The surface this nanobody covers is a mostly helical face of the C-terminal domain of glutathione S-transferase from Dirofilaria immitis, where aromatic and aliphatic side chains lie among charged ones. All structures and binding effects described here are computed predictions, not experimental measurements.

Target sequence: NNAETSYVDMFYEGIRDLHSKYTRMIYEAYETQKDPFIKNILPQELAKLEKLLATRDNGKNFILGDKISFADYVLFEELDVQQILDPHCLEKFPLLKAFHQRLGDKPKIKEYCAKRNASKM

Starting nanobody: QVQLVESGGGLVQPGGSLRLSCAASGFPISLDIMTWVRQAPGKGPEWIATILFRGGTFYDDSTKGRFTISRDNAKNTLYLQMTSLKPEDTALYYCAKFFYLIPGSTVLSFDYRGPGTQVTVSS

In silico complex, binder last:
Amino acid sequence: NNAETSYVDMFYEGIRDLHSKYTRMIYEAYETQKDPFIKNILPQELAKLEKLLATRDNGKNFILGDKISFADYVLFEELDVQQILDPHCLEKFPLLKAFHQRLGDKPKIKEYCAKRNASKM
Amino acid sequence: QVQLVESGGGLVQPGGSLRLSCAASGFPISLDIMTWVRQAPGKGPEWIATILFRGGTFYDDSTKGRFTISRDNAKNTLYLQMTSLKPEDTALYYCAKFFYLIPGSTVLSFDYRGPGTQVTVSS
């Protein structure tokens, strides 16, 4: 499905943009760039993902609709990473916040997280 | 500068085991999506296994149970433990950074890949 492929690809590109900026900050300049990243870069990148999530089904389900896909796991993990850095980062992004809470309550995601936590290698 | 260098390949008999390594530099492997891909001569690339940002793992059904992806964050190294090897596992194996799948497609997309290490399973 070409429309679904394009939509998912935009999510992956948005996640890649955010994550690469995060990794660069962590790896190259943590002490000087953490606060500017949290204050400026992180909200700007999350806003892009929020807008993208809003364009389909108002962000109320999985990224591709009623079925979970690899993209949902990647977005869920990215939001975990950023909340570890700043626990309040999603407060201005209700769709992303709801997405993360909704996914975190699903049995498949709970099972995934339990396996992830148990295999800490 | 990002670099990925695979090692550990070689010639092995059917039923044997190998452990592949992917040494990464220029980024912390523990905070990225890392994937093993293989490609046999004359065939397209085949996804094998992925480890996500926080350590969750995914496997292709054809190798599930025989292959295990893992990483050593202190050494910044990704691993693929392979057991019960078969001739059809013969391929160039490479690791890739920031992998994603396009649903319903055999096209793989990622930021970087290594040059690969050859695995040959032959009696």
């Amino acid at each position: 499905n070409n429309a679904e492929t394009s939509y998912v690809d935009m999510f992956y590109e948005g996640i890649r943009d955010l994550h690469s900026k995060y990794t660069r900050m962590i790896y190259e300049a943590y002490e000087t760039q953490k606060d500017p990243f949290i204050k400026n870069i992180l909200p700007q990148e999350l806003a892009k993902l929020e807008k993208l999530l809003a364009t389909r089904d108002n962000g109320k389900n999985f990224i591709l609709g009623d079925k979970i896909s690899f993209a949902d796991y990647v977005l869920f993990e990215e939001l975990d990473v950023q909340q570890i850095l700043d626990p309040h980062c999603l407060e201005k992004f209700p769709l992303l916040k709801a997405f993360h809470q909704r996914l975190g309550d699903k049995p498949k995601i709970k099972e995934y997280c339990a396996k992830r936590n148990a295999s800490k290698m | 500068q990002v670099q990925l260098v695979e090692s550990g390949g070689g010639l092995v008999q059917p039923g044997g085991s190998l452990r592949l390594s992917c040494a990464a530099s220029g980024f912390p492997i523990s905070l990225d999506i890392m994937t093993w891909v293989r490609q046999a001569p004359g065939k397209g690339p085949e996804w094998i296994a992925t480890i996500l940002f926080r350590g969750g793992t995914f496997y292709d059904d054809s190798t599930k149970g025989r292959f295990t992806i893992s990483r050593d964050n202190a050494k910044n190294t990704l691993y693929l433990q392979m057991t019960s090897l078969k001739p059809e596992d013969t391929a160039l194996y490479y690791c890739a950074k920031f992998f994603y799948l396009i649903p319903g497609s055999t096209v793989l997309s990622f930021d970087y890949r290594g040059p690969g290490t050859q695995v040959t399973v032959s009696s």

Numbering is sequential along each chain, with no antibody scheme. At the start, the binder's CDR2 lies across the target stretch from Phe70 to Ile84 and reaches Tyr112 and Arg116. CDR1 meets target His19 and Tyr27, while CDR3 follows the helix from Thr5 to Arg16. Each trial alters the working design, the best so far, and is compared with it.

## Trial 1: L52R/F98M

Q: Binder Leu52 in CDR2 nestles among target Phe70, Tyr73, Val74 and Glu77, and Phe98 in CDR3 rests against target Arg16. What does L52R/F98M do?

A: It underperforms badly in silico and is dropped. The variant cannot be placed reliably on the target. A plausible cause is that arginine brings bulk and charge into a largely nonpolar patch, though Met98 may contribute.

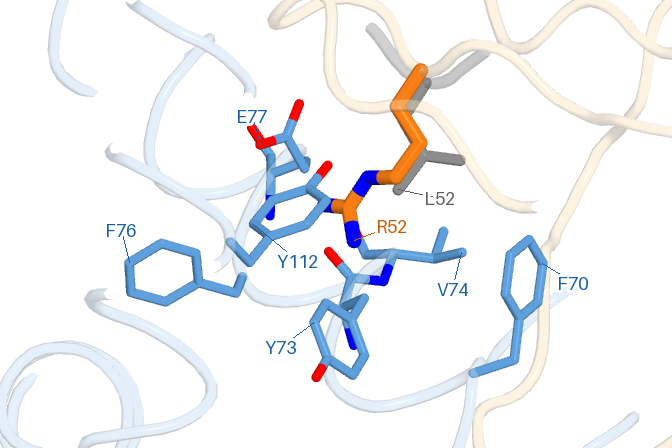
L52R laid onto the earlier pose near target Phe70, Tyr73, Val74 and Glu77, with the old side chain gray, the new one orange and target residues blue. Dashes in these pictures mark polar contacts in a single prediction; the text follows the consensus of the predictions, so the two can differ.

## Trial 2: G26W/L101F

Q: Binder Gly26 in CDR1 grazes target Tyr27, and Leu101 in CDR3 lightly brushes target Tyr12 and Phe70. How does G26W/L101F fare?

A: The variant roughly ties in silico, so the start remains the working design. Trp26 finds no lasting contact, while Phe101 leans on target Phe70 and makes a backbone hydrogen bond to Tyr12. Added contact need not bring a predicted gain.

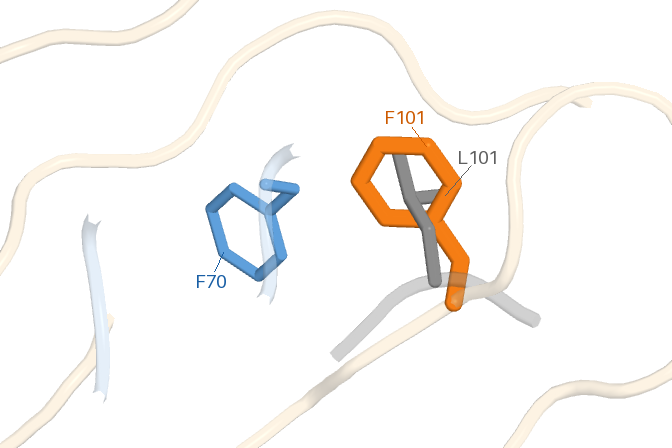
L101F beside target Phe70.

## Trial 3: F53H/G56D

Q: In CDR2, binder Phe53 sits among target His19, Glu77, Glu78 and Val81, and Gly56 just reaches target Tyr112 and Arg116. What follows from F53H/G56D?

A: This pair underperforms by a wide margin in silico, with no dependable binding geometry. The smaller, more polar histidine may fill the site poorly, or aspartate may strain a turn that relies on glycine's flexibility.

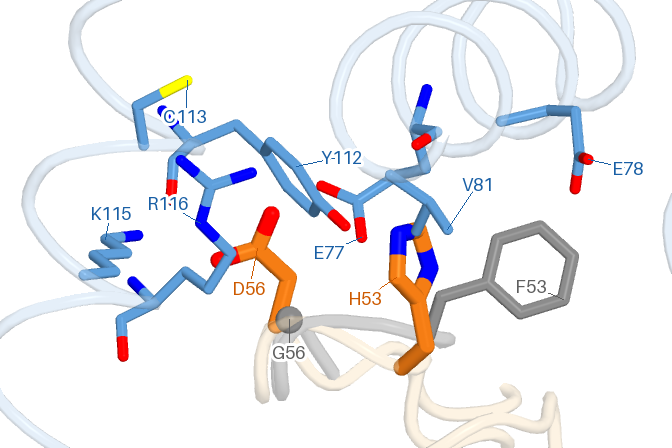
F53H/G56D laid onto the earlier pose near target Glu77, Glu78, Val81, Tyr112 and Arg116.

## Trial 4: T50V/R54N

Q: Binder Thr50 in CDR2 touches target Phe70. In the same loop, Arg54 forms a salt bridge with target Asp80 and a backbone hydrogen bond to Glu77, and lies along Val81, Ile84 and the like-charged Arg116. What is the effect of T50V/R54N?

A: In silico it underperforms heavily, and its position on the target is uncertain. Asparagine has neither arginine's reach nor its charge, so a lost salt bridge is a reasonable explanation, although Val50 could share the blame.

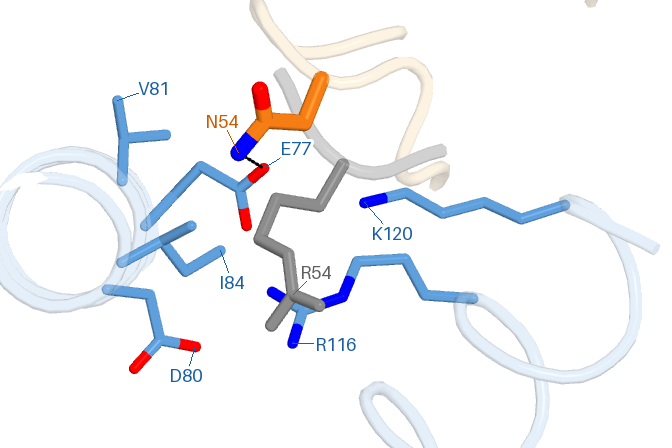
R54N with target Glu77, Asp80, Val81, Ile84 and Arg116.

## Trial 5: G55R/F98L

Q: Binder Gly55 in CDR2 skims target Glu77, Arg116 and Ser119, while binder Phe98 meets target Arg16. How does G55R/F98L compare?

A: It underperforms in silico, and the start again stays. No trustworthy complex emerges. Arg55 might be repelled by target Arg116 or distort the loop, but its effect cannot be separated from that of Leu98.

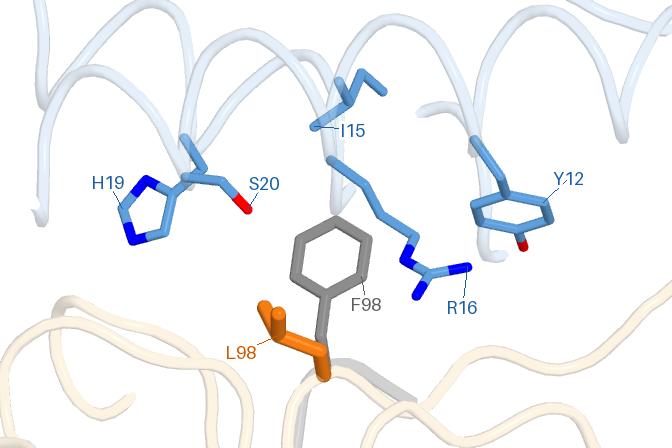
F98L with target Tyr12, Ile15, Arg16 and His19.

## Trial 6: F53Y/F58L

Q: Binder Phe53 contacts target His19, Glu77, Glu78 and Val81, and Phe58, also in CDR2, covers target Phe70, Tyr73 and Tyr112. What comes of F53Y/F58L?

A: The pair greatly outperforms the start in silico and becomes the working design. Tyr53 keeps its neighbours and adds a hydrogen bond to target Glu78. Leu58 meets the same aromatic rings, while binder Leu52 loses target Phe70 and binder Arg54 sits less closely against Asp80. The gain could reflect the hydrogen bond, an easier fit of leucine among the rings, or both.

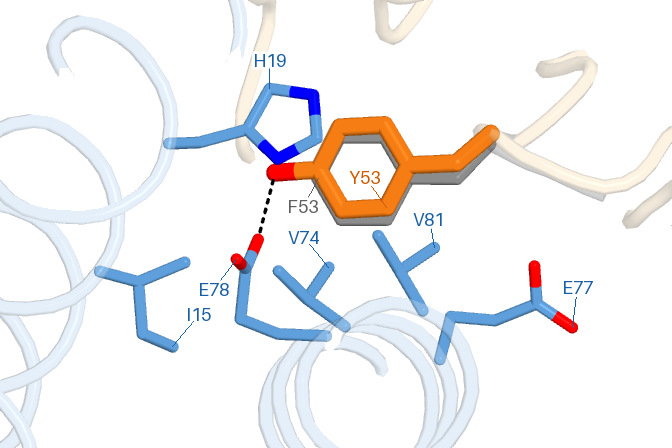
F53Y with target His19, Glu77, Glu78 and Val81.

## Trial 7: I33Q/Y53F

Q: Binder Ile33 in CDR1 rests on target Val74, and binder Tyr53 hydrogen-bonds to target Glu78. Where does I33Q/Y53F land?

A: About level in silico, so it is not kept. Gln33 only brushes target Phe70 and Val74, and Phe53 gives up the hydrogen bond but reaches target Ile15. Unless the substitutions offset each other, the hydroxyl matters little, which hints that Leu58 helps in trial 6.

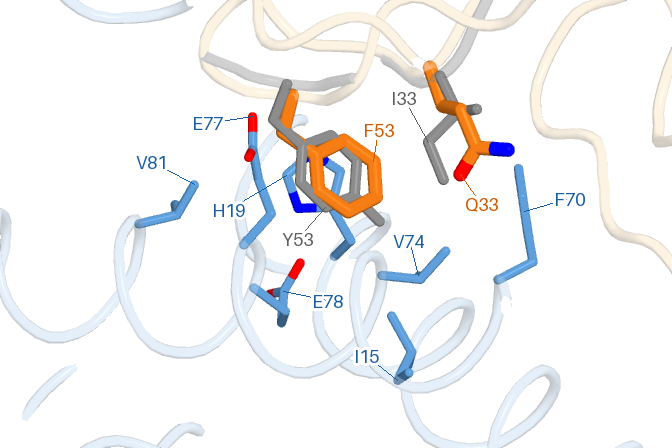
I33Q/Y53F with target Ile15, Phe70, Val74 and Glu78.

## Trial 8: T50L/F98S

Q: Binder Thr50 lies against target Phe70, and binder Phe98 against target Arg16. What happens with T50L/F98S?

A: Performance in silico is essentially unchanged, and the working design stays. Leu50 still meets Phe70, whereas Ser98 has no steady partner. Binder Tyr100 now touches Arg16, perhaps covering for the missing ring, and other contacts shift both ways. Phe98 appears dispensable in this setting.

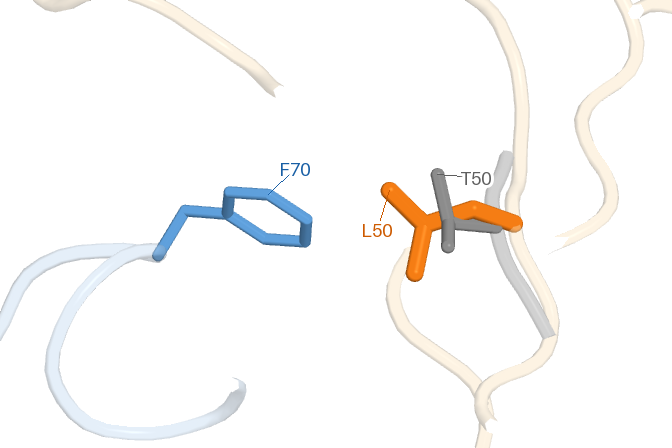
T50L beside target Phe70.

## Trial 9: Y53L/L58F

Q: Binder Tyr53 occupies the site bounded by target His19, Glu77, Glu78 and Val81, and binder Leu58 meets target Phe70, Tyr73 and Tyr112. How does Y53L/L58F do?

A: It underperforms sharply in silico. Leu53 keeps His19 and Val81 and makes a backbone hydrogen bond to Glu77, but no longer lies against the glutamates or bonds to Glu78. Phe58 has the same partners as leucine. Losing the ring at 53 probably costs something, and restoring Phe58 may add to it.

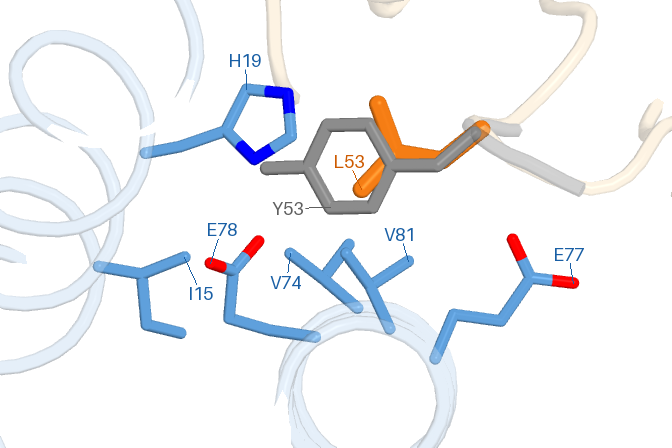
Y53L with target His19, Glu77, Glu78 and Val81.

## Trial 10: Y53F/F99V

Q: Binder Tyr53 has its hydrogen bond to target Glu78, and Phe99 in CDR3 leans on target Phe70. What does Y53F/F99V bring?

A: This variant outperforms the working design in silico and replaces it. Phe53 contacts target Ile15, His19, Val74, Glu77 and Glu78, and Val99 retains Phe70. Elsewhere, binder Leu52 regains Phe70, Pro28 reaches target Thr23, and Tyr100 hydrogen-bonds to target Glu13. The smaller valine may let the loops settle, though neither substitution is tested alone.

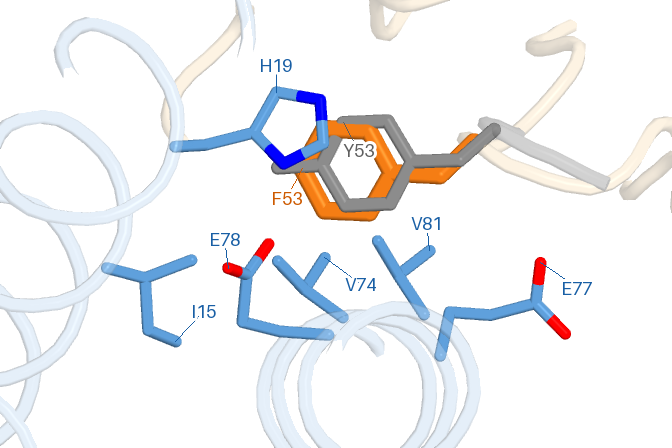
Y53F with target Ile15, His19, Val74, Glu77 and Glu78.

## Trial 11: T50V/L58V

Q: Binder Thr50 and Leu58 both touch target Phe70, and Leu58 also meets target Tyr73 and Tyr112. What results from T50V/L58V?

A: By a large margin, it underperforms in silico. Val50 still touches Phe70, but Val58 keeps only the tyrosines, and binder Val99 loses Phe70 too. Valine seems too short to span the aromatic cluster from position 58. Val50 also appears in trial 4, so it cannot be cleared.

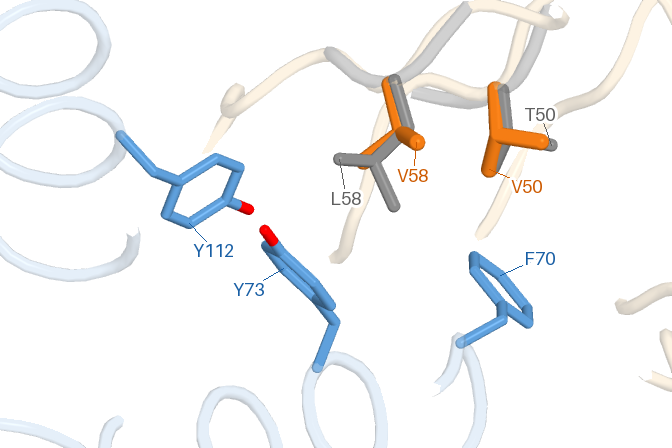
T50V/L58V with target Phe70, Tyr73 and Tyr112.

## Trial 12: L101W/D111W

Q: In CDR3, binder Leu101 now touches target Phe70 and makes a backbone hydrogen bond to Tyr12, while Asp111 forms a salt bridge with target Arg16. How does L101W/D111W perform?

A: It underperforms severely in silico. Trp101 still meets Phe70 and Trp111 still meets Arg16, but the hydrogen bond and salt bridge vanish. Those losses, perhaps with crowding, probably outweigh a new hydrogen bond from binder Tyr100 to target Asp9.

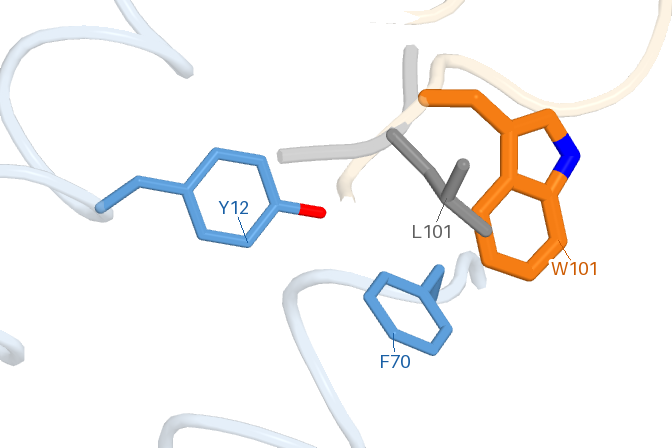
L101W with target Tyr12 and Phe70.

## Trial 13: L52V/F53H

Q: Binder Leu52 contacts target Phe70, Tyr73, Glu77 and Tyr112, and its neighbour Phe53 spans from target Ile15 and His19 to Val74, Glu77 and Glu78. What does L52V/F53H change?

A: The pair greatly underperforms in silico. Val52 keeps only Glu77, and His53 touches His19, Glu77 and Val81. Binder Arg54 also loses its hold on Glu77, including the backbone hydrogen bond. Smaller side chains here seem to loosen this whole stretch of CDR2.

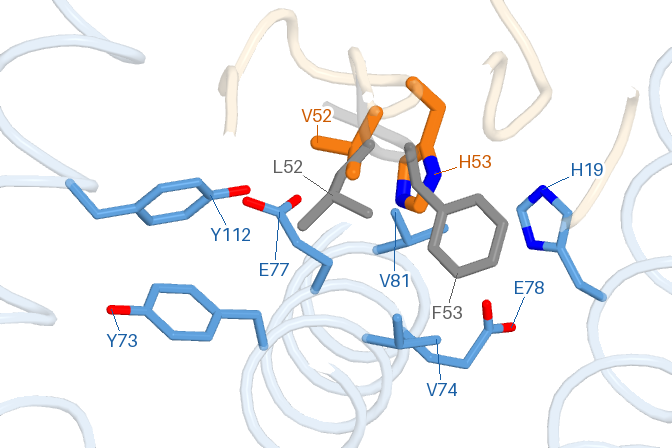
L52V/F53H with target His19, Tyr73, Glu77, Val81 and Tyr112.

## Trial 14: F53P/G56T

Q: Binder Phe53 bridges the target helices bearing His19 and Glu77, and binder Gly56 sits at the fringe of target Tyr112 and Arg116. How does F53P/G56T turn out?

A: In silico it underperforms steeply, and no convincing placement emerges. Proline removes the aromatic ring and constrains the backbone, while threonine limits the shapes glycine allows. Either could disrupt the loop.

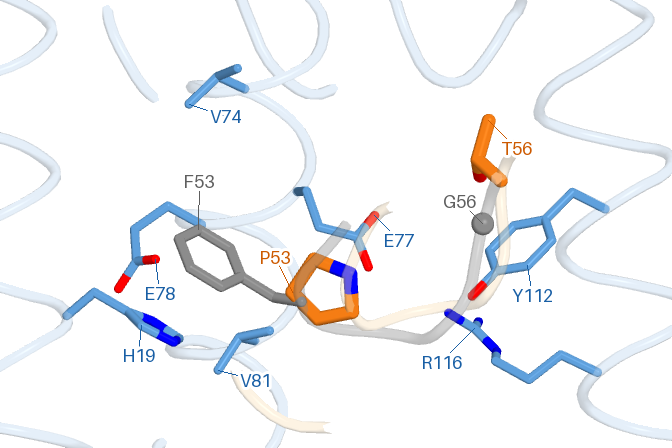
F53P/G56T with target His19, Glu77, Glu78, Tyr112 and Arg116.

## Trial 15: D32E/I33Q

Q: In CDR1, binder Asp32 grazes target His19, and Ile33 rests on target Val74. What is the result of D32E/I33Q?

A: It outperforms the working design in silico, and both substitutions are kept. Glu32 only skims target His19 and Thr23, as Gln33 does Phe70 and Val74. Binder framework residue Trp47 gains target Phe70 and Tyr100 gains target Asp9, while Pro28 loses Thr23 and Leu52 loses Phe70. These contacts do not clearly explain the gain.

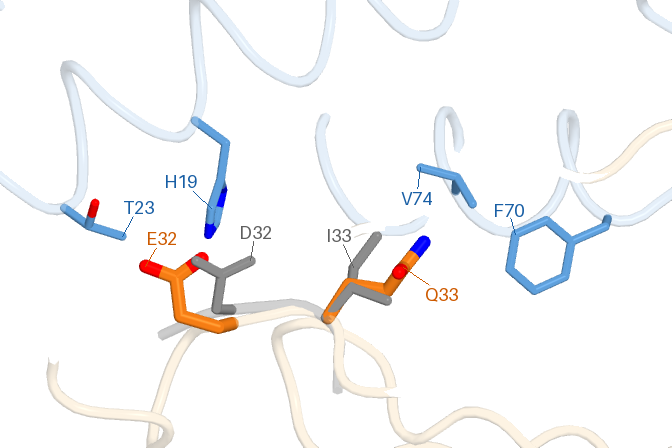
D32E/I33Q with target His19, Thr23, Phe70 and Val74.

## What the predictions favor

The best design overall comes from trial 15. It carries D32E/I33Q/F58L/F99V, far outperforms the start in silico, and has a confidently predicted interface.

Final nanobody: QVQLVESGGGLVQPGGSLRLSCAASGFPISLEQMTWVRQAPGKGPEWIATILFRGGTLYDDSTKGRFTISRDNAKNTLYLQMTSLKPEDTALYYCAKFVYLIPGSTVLSFDYRGPGTQVTVSS

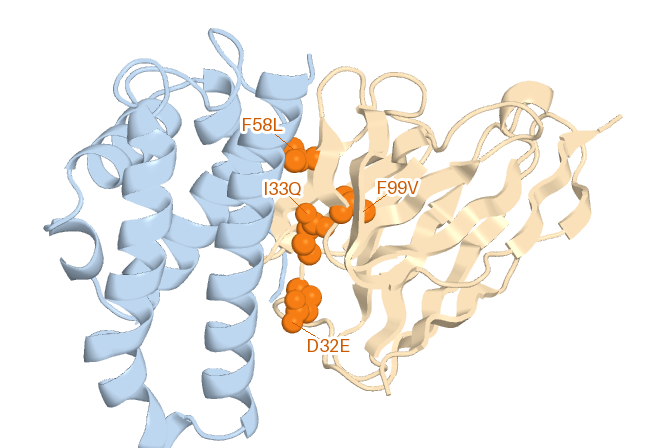
The whole final complex, with the target pale blue, the binder pale orange and side chains that differ from the start as orange spheres.

Because substitutions come in pairs, preferences at single positions are inferences. CDR2 appears to carry the interface. The predictions favor leucine at binder position 52 against target Tyr73 and Glu77, phenylalanine or tyrosine at 53 between the helices, and arginine at 54 paired with target Asp80. At 58, leucine seems the best size for target Phe70, Tyr73 and Tyr112.

Around target Phe70, the favored design gathers binder Trp47, Thr50, Val99 and Leu101. Polar contacts lie alongside: binder Asp111 with target Arg16, Tyr100 with target Glu13, Ser30 with target Tyr27, and backbone hydrogen bonds from binder Leu31 and Leu101 to target His19 and Tyr12. Binder positions 26, 32, 33 and 98 appear more tolerant of change.

The predictions argue against charging or shortening position 52, placing histidine, leucine or proline at 53, and using valine at 50 or 58. They also favor keeping Gly55 and Gly56 and preserving the salt bridges of Arg54 and Asp111.